# Tuning a minibinder against a Vairimorpha RING-type domain-containing protein

The target is a RING-type domain-containing protein from Vairimorpha.

Target sequence: MNEEELLQSLIFCYLCYYPENKTASTSLLISYCMHVICNNCIKETDYCVICNTKTTFVPLNKSISSKLKRNPTELFSRPVDISMFQITSSINLIEYLKEQIKVYKKLLKLARIEIEKLKSKNEQRNIKRSINKKESINNDKIKRVCDIIKTTKRKSDKSTSVLDFSNSSYTAGRLTIPKDFNPYKKFYRK

Starting minibinder: MPSFPELARQMRRLFRAAARTEDLDRLLAEFQAVAAGFEEYVRRDPRAARRLERSVGRLLGFS

Predicted structure:
Amino acid sequence: MNEEELLQSLIFCYLCYYPENKTASTSLLISYCMHVICNNCIKETDYCVICNTKTTFVPLNKSISSKLKRNPTELFSRPVDISMFQITSSINLIEYLKEQIKVYKKLLKLARIEIEKLKSKNEQRNIKRSINKKESINNDKIKRVCDIIKTTKRKSDKSTSVLDFSNSSYTAGRLTIPKDFNPYKKFYRK
Amino acid sequence: MPSFPELARQMRRLFRAAARTEDLDRLLAEFQAVAAGFEEYVRRDPRAARRLERSVGRLLGFS
Repeated sequence: MNEEELLQSLIFCYLCYYPENKTASTSLLISYCMHVICNNCIKETDYCVICNTKTTFVPLNKSISSKLKRNPTELFSRPVDISMFQITSSINLIEYLKEQIKVYKKLLKLARIEIEKLKSKNEQRNIKRSINKKESINNDKIKRVCDIIKTTKRKSDKSTSVLDFSNSSYTAGRLTIPKDFNPYKKFYRK
Repeated sequence: MPSFPELARQMRRLFRAAARTEDLDRLLAEFQAVAAGFEEYVRRDPRAARRLERSVGRLLGFS
């Protein structure tokens, strides 16, 4: 992710982190105190719950959006307002991403636990089938079948689960977050 | 306290660094330090505070 991609990501609701979206049905409002809240989260357009002050909210139109996204190198003689907005939004975004990383790590741990439960149930079922096959099979044959099934499952699980998930999460090489990461997408329909 | 040009240079360095670092705790601390610098700059200079108010008004479309 380069500077321009970061600047494009700085406009979002400070309460639900709904991003600026060119085609979204949800619109963003910006206050005189330079805080951004979406129309779903806002209760009063003359009060900012983030700083607890009386203020005015106006629609965050394309003109305001483009000014807020100006590259810092272009701000050499520009007003402090855009600089403070970009810093404030960057702080809020980093804090949100840190929390999302914690949530994803917890979900991955729960998924690994569930996978192990399912593997254990399959192993028990396969052992039970080997026993029911039967009395004509001696203990060595039953043991070999169970060992073969366990070995085959481990190879299949290893190649499937490791490559698909680990690479997509960590190959971006930036802030540990994929380029197309949208914090609000997790709140949309699956 | 840093001047506005110093704060702006710090901002530019941080935005470039944010594209390449995985240390979010360090980035957060550095952004917070720059934020504190801008807040102090505005607080100490009433002319800067007035310029900020006028600039926000122009930005948001107030006359």

Every structure and outcome here is a computed prediction, not a laboratory measurement.

## 1. Candidate L24E

Q: Would L24E be a step backward for this binder?

A: Yes, predicted binding worsens. In the binder's second helix, L24 rests against target I94 and K98. Glutamate leaves no reliable pose, perhaps because a charge poorly replaces that nonpolar contact.

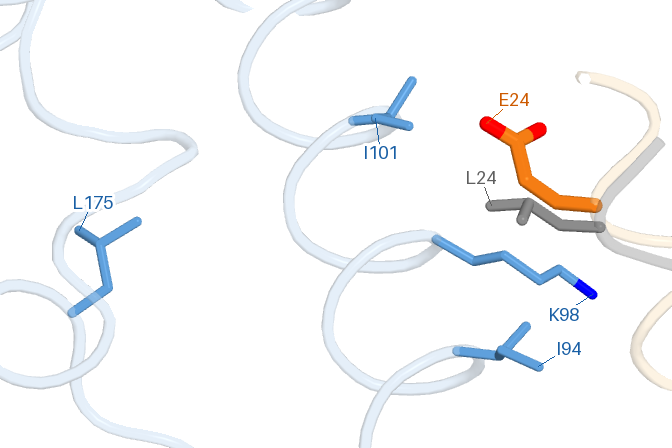
L24E near target I94 and K98, with the old side chain gray, the new one orange and target residues blue. Each close-up shows one of several predicted models, with close polar atoms joined by dashes; the discussion ignores those that don't recur across predictions.

## 2. Candidate E22V

Q: How should E22V rank against the parent sequence?

A: Below it in predicted binding. E22, in a binder loop, only grazes target R174. With valine the binder's placement becomes uncertain, which so faint a contact does not explain.

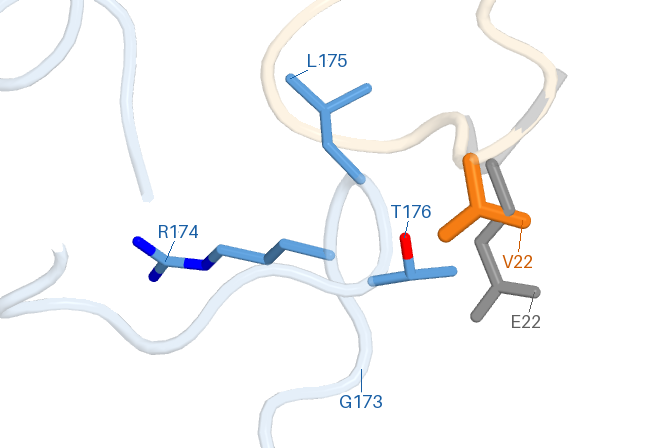
E22V, overlaid on the earlier pose, near target R174 and L175.

## 3. Candidate V34F

Q: Is it true that V34F would leave binding unaffected?

A: No, predicted binding drops sharply. V34, in the second helix, meets target I87. Phenylalanine yields no dependable pose, suggesting too little room for a ring.

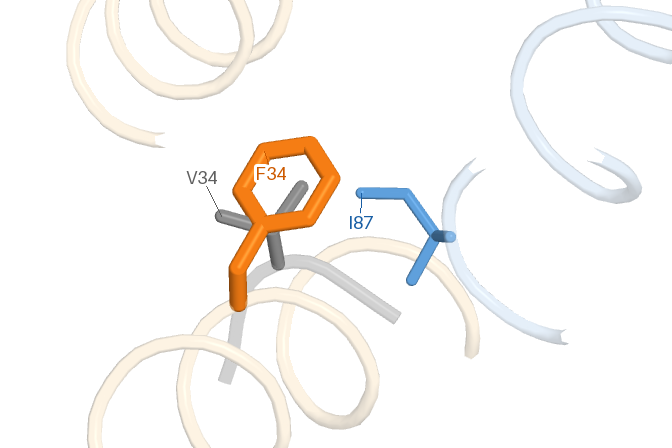
V34F beside target I87.

## 4. Candidate L59I

Q: Would L59I set the binder back?

A: Yes, modelled binding worsens. L59, in the third helix, touches target M34 and K67, while the isoleucine variant cannot be placed confidently. Branching nearer the backbone may suit the helix or the site less well.

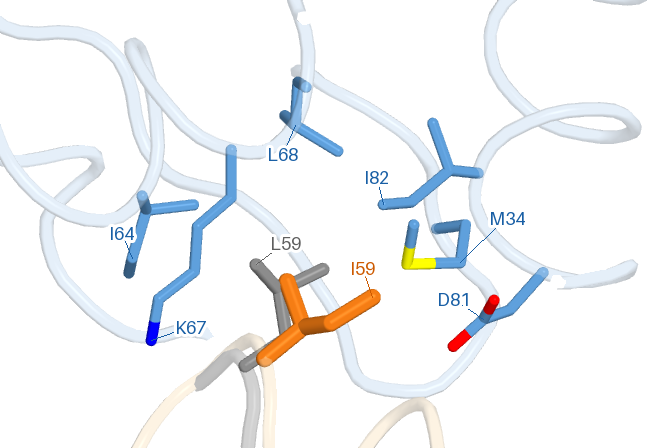
L59I near target M34, I64 and K67.

## 5. Candidate D25E

Q: Where should D25E stand relative to the parent sequence?

A: Lower, by prediction. D25, in the second helix, forms a salt bridge with target K98. Glutamate keeps it, and binder F38 gains target I87, so the contacts do not account for the decline.

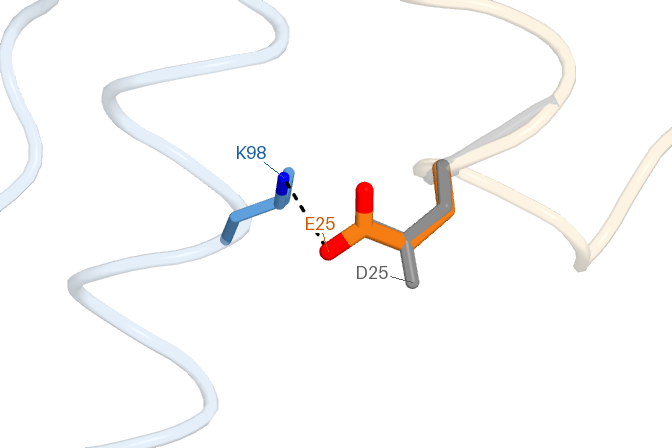
D25E beside target K98, with the old binder overlaid on the new pose.

## 6. Candidate L52Y

Q: Would binding be unchanged by L52Y?

A: No, it is predicted to rise. Both residues contact target V80 and D81 from the third helix. Tyrosine's broad ring and hydroxyl may better suit this partly polar patch, though no new partner appears. L52Y joins the parent sequence.

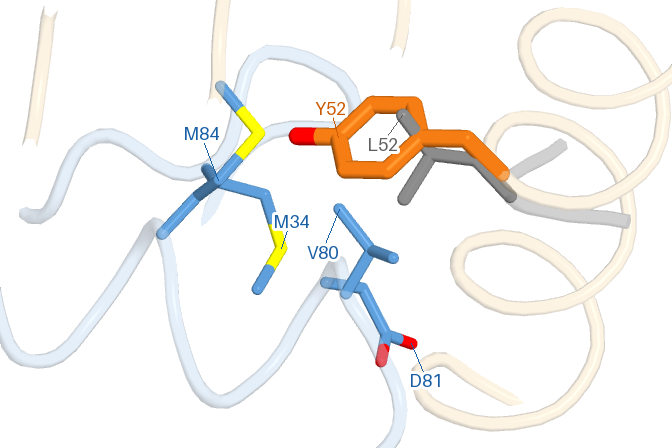
L52Y near target V80, D81 and M84.

## 7. Candidate L60K

Q: Would L60K be a step backward?

A: Yes, predicted binding weakens. L60, in the third helix, nestles among target I30, Y32, V58 and I64. Lysine holds no lasting contact and the binder shifts, its first helix gaining contacts while the others lose some. This hydrophobic pocket probably disfavors a charge.

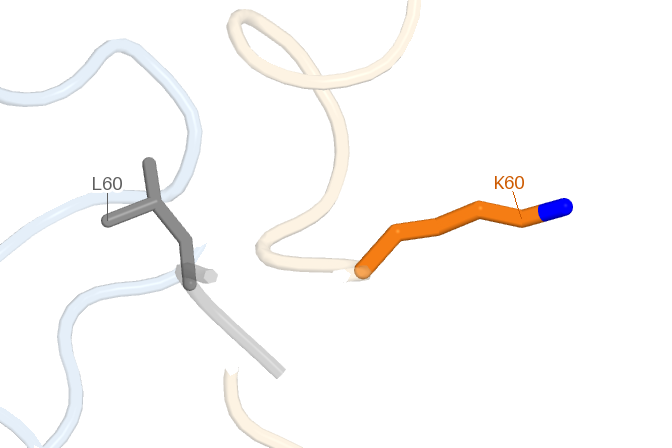
L60K, with the old binder overlaid on the new pose and no target residue near enough to draw.

## 8. Candidate R12S/Y52L

Q: How should R12S/Y52L rank against the parent sequence?

A: Below it in predicted binding. R12, in the first helix, lies against target P72 and T73, which serine hardly reaches. L52 keeps tyrosine's partners, but binder R16 loses its salt bridge to target E3. Since Y52L reverses an earlier gain, serine's share is unclear.

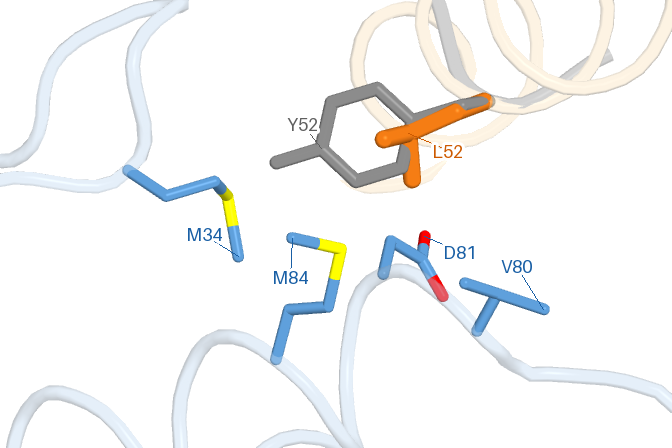
Y52L near target V80, D81 and M84.

## 9. Candidate R12V/A35L

Q: Is it true that R12V/A35L would leave binding unaffected?

A: No, modelled binding rises. V12 keeps target P72 and T73 and adds F76. In the second helix, A35 only brushes target I87 and I91, whereas leucine engages both, plus M84. Either mutation could help by covering nonpolar surface, and both are carried forward.

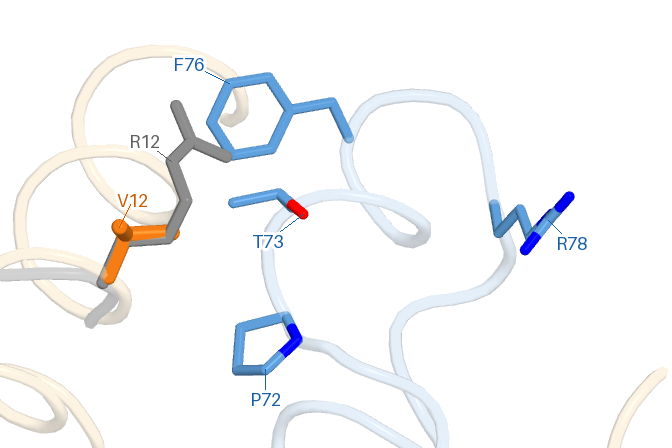
R12V near target P72, T73 and F76.

## 10. Candidate L60N

Q: Would L60N cost the binder ground?

A: Yes, predicted binding worsens greatly. Replacing leucine with asparagine leaves no trustworthy pose. As with lysine, a polar group seems ill suited to the pocket around target I30, Y32, V58 and I64.

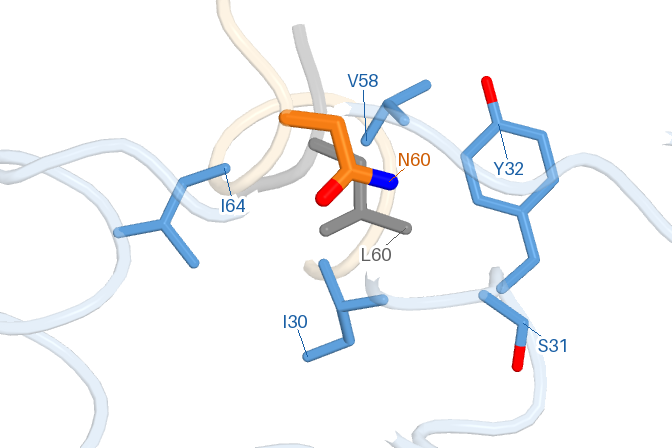
L60N near target I30, Y32, V58 and I64.

## 11. Candidate V56P

Q: Where should V56P rank beside the parent sequence?

A: Far below it in predicted binding. V56, in the third helix, touches target Y32, M34 and D81, and its backbone hydrogen-bonds to D81. Proline loses M34 and that bond, and binder S55 loses its own bond to D81. Lacking an amide hydrogen, proline probably disturbs the helix too.

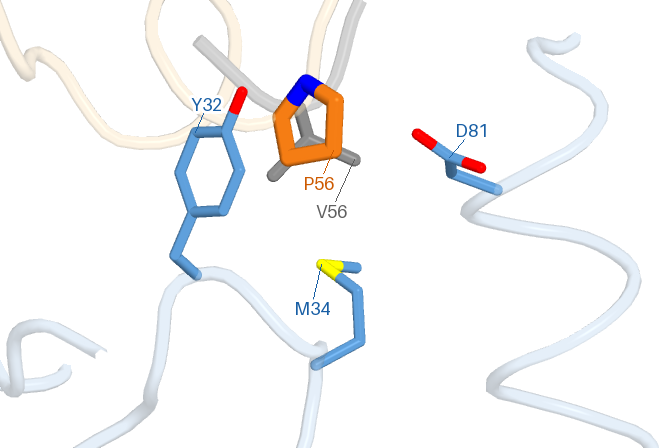
V56P near target Y32, M34 and D81.

## 12. Candidate F15Q

Q: Would F15Q leave binding as it is?

A: No, it is expected to drop. From the first helix, F15 reaches target L6, L7, L10, P72 and Q86. Glutamine touches L6 and hydrogen-bonds to Q86, apparently too little to replace the ring's hydrophobic coverage.

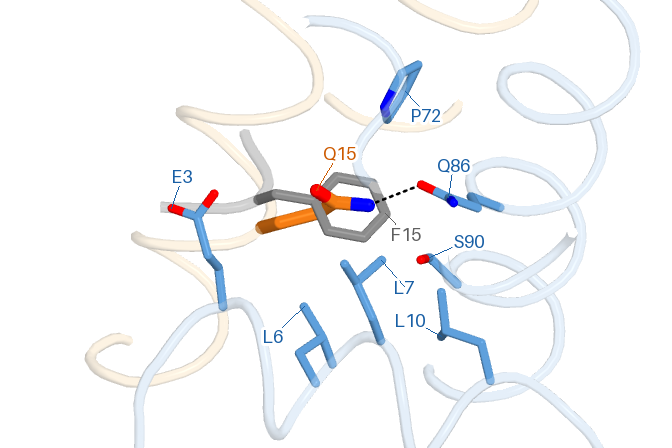
F15Q near target L6, L7, L10, P72 and Q86.

## 13. Candidate D25Y

Q: Would D25Y be a step backward?

A: Yes, a large one in the prediction. Tyrosine cannot form aspartate's salt bridge with target K98, and no convincing pose emerges. Because glutamate also fared worse, size may matter alongside charge.

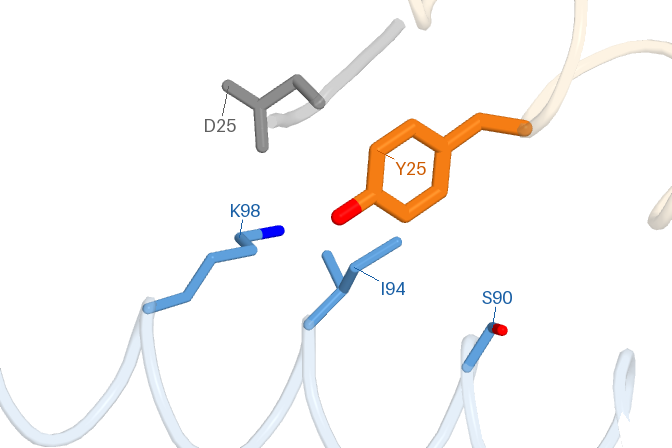
D25Y, overlaid on the earlier pose, near target I94 and K98.

## 14. Candidate D25S/Q32R

Q: How should D25S/Q32R compare with the parent sequence?

A: It ranks lower in predicted binding. Serine trades the salt bridge with target K98 for a hydrogen bond. In the second helix, R32 keeps glutamine's contact with target I91 and adds a salt bridge to E95. The new pairing may not repay the lost one, though neither mutation is tested alone.

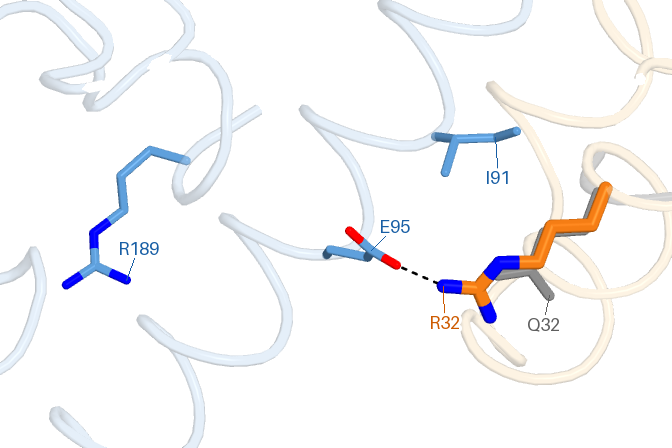
Q32R near target I91 and E95.

## 15. Candidate D25G/F62M

Q: Is it true that D25G/F62M would make no difference?

A: No, computed binding drops. Glycine scarcely meets target K98. In the binder's tail, F62 touches target Y32, and methionine adds T56 and V58. Losing aspartate again is a plausible cause, but the two effects cannot be separated.

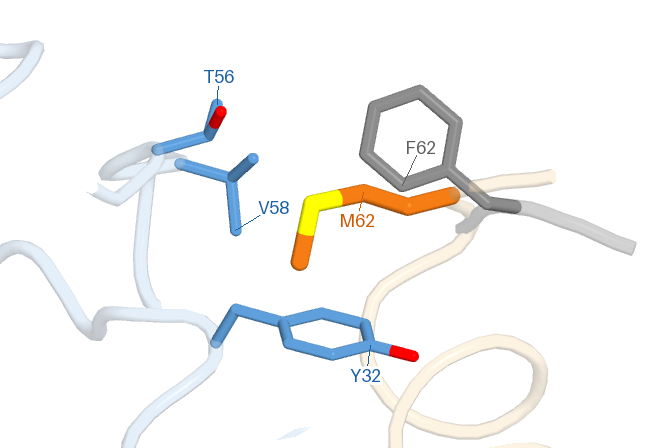
F62M near target Y32, T56 and V58.

## 16. Candidate A8M

Q: Would A8M be a step backward?

A: No, a large predicted step forward. In the first helix, A8 touches only target F76, while methionine also reaches L75 and S83. Its long, flexible side chain probably fills vacant space, outweighing losses elsewhere, such as binder L35's contact with target M84. A8M enters the parent sequence.

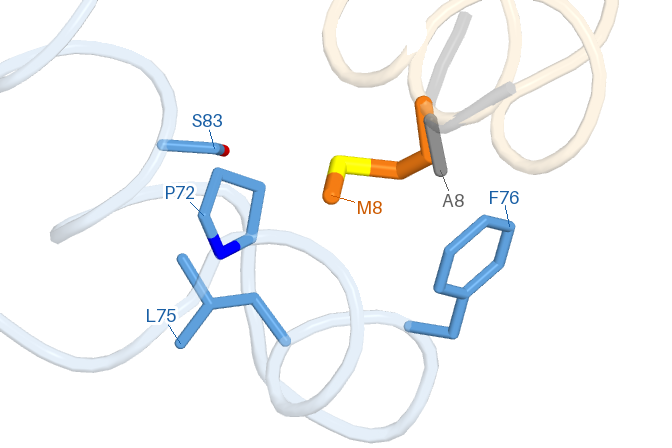
A8M near target L75, F76 and S83.

## 17. Candidate F31L

Q: How should F31L rank against the parent sequence?

A: About level in predicted binding. F31, in the second helix, spans target I87, S90, I91 and I94. Leucine retains only I87 and I91, which may be the contacts that matter most here. The parent sequence keeps F31.

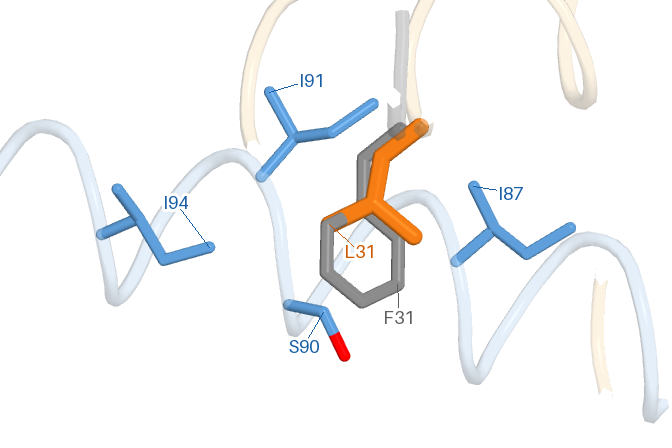
F31L near target I87, S90, I91 and I94.

## 18. Candidate M11H/L27I

Q: Would binding be unaffected by M11H/L27I?

A: No, it is predicted to rise. In the first helix, histidine keeps methionine's contacts with target P72, S83, Q86 and I87 and adds hydrogen bonds to S83 and Q86. Position 27, in the second helix, only skims target I94 either way. The new bonds are a plausible explanation, but neither mutation is isolated. Both are kept.

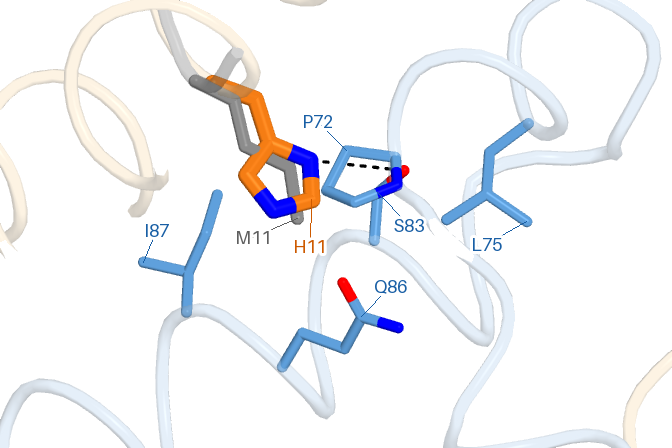
M11H near target P72, S83, Q86 and I87.

## What this target wants

The best design carries A8M/M11H/R12V/L27I/A35L/L52Y and is predicted to bind far better than the starting minibinder.

Final sequence: MPSFPELMRQHVRLFRAAARTEDLDRILAEFQAVLAGFEEYVRRDPRAARRYERSVGRLLGFS

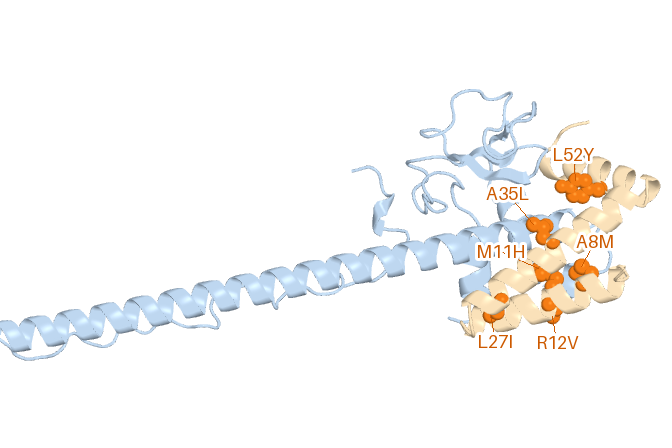
The final complex, with the target pale blue, the binder pale orange and side chains that differ from the start as orange spheres.

The predictions favor hydrophobic coverage from all three binder helices. In the first, M8 and V12 cover the patch around target F76, and the ring of F15 meets target L6, L7 and P72. In the second, L28, F31, L35 and F38 follow the target helix bearing M84, I87, I91 and I94, with leucine also tolerated at 31. In the third, the predictions prefer tyrosine at 52 beside target V80 and D81, and leucine at 59 and 60.

Polar side chains appear useful where they have matching partners: binder D25 with target K98, R16 with target E3, S55 with target R78 and D81, and H11 with target S83 and Q86. Every candidate that replaces D25 ranks lower.

The predictions argue against polar or charged replacements at binder positions 15, 24 and 60, a bulky ring at 25 or 34, proline at 56, isoleucine at 59 and valine at 22.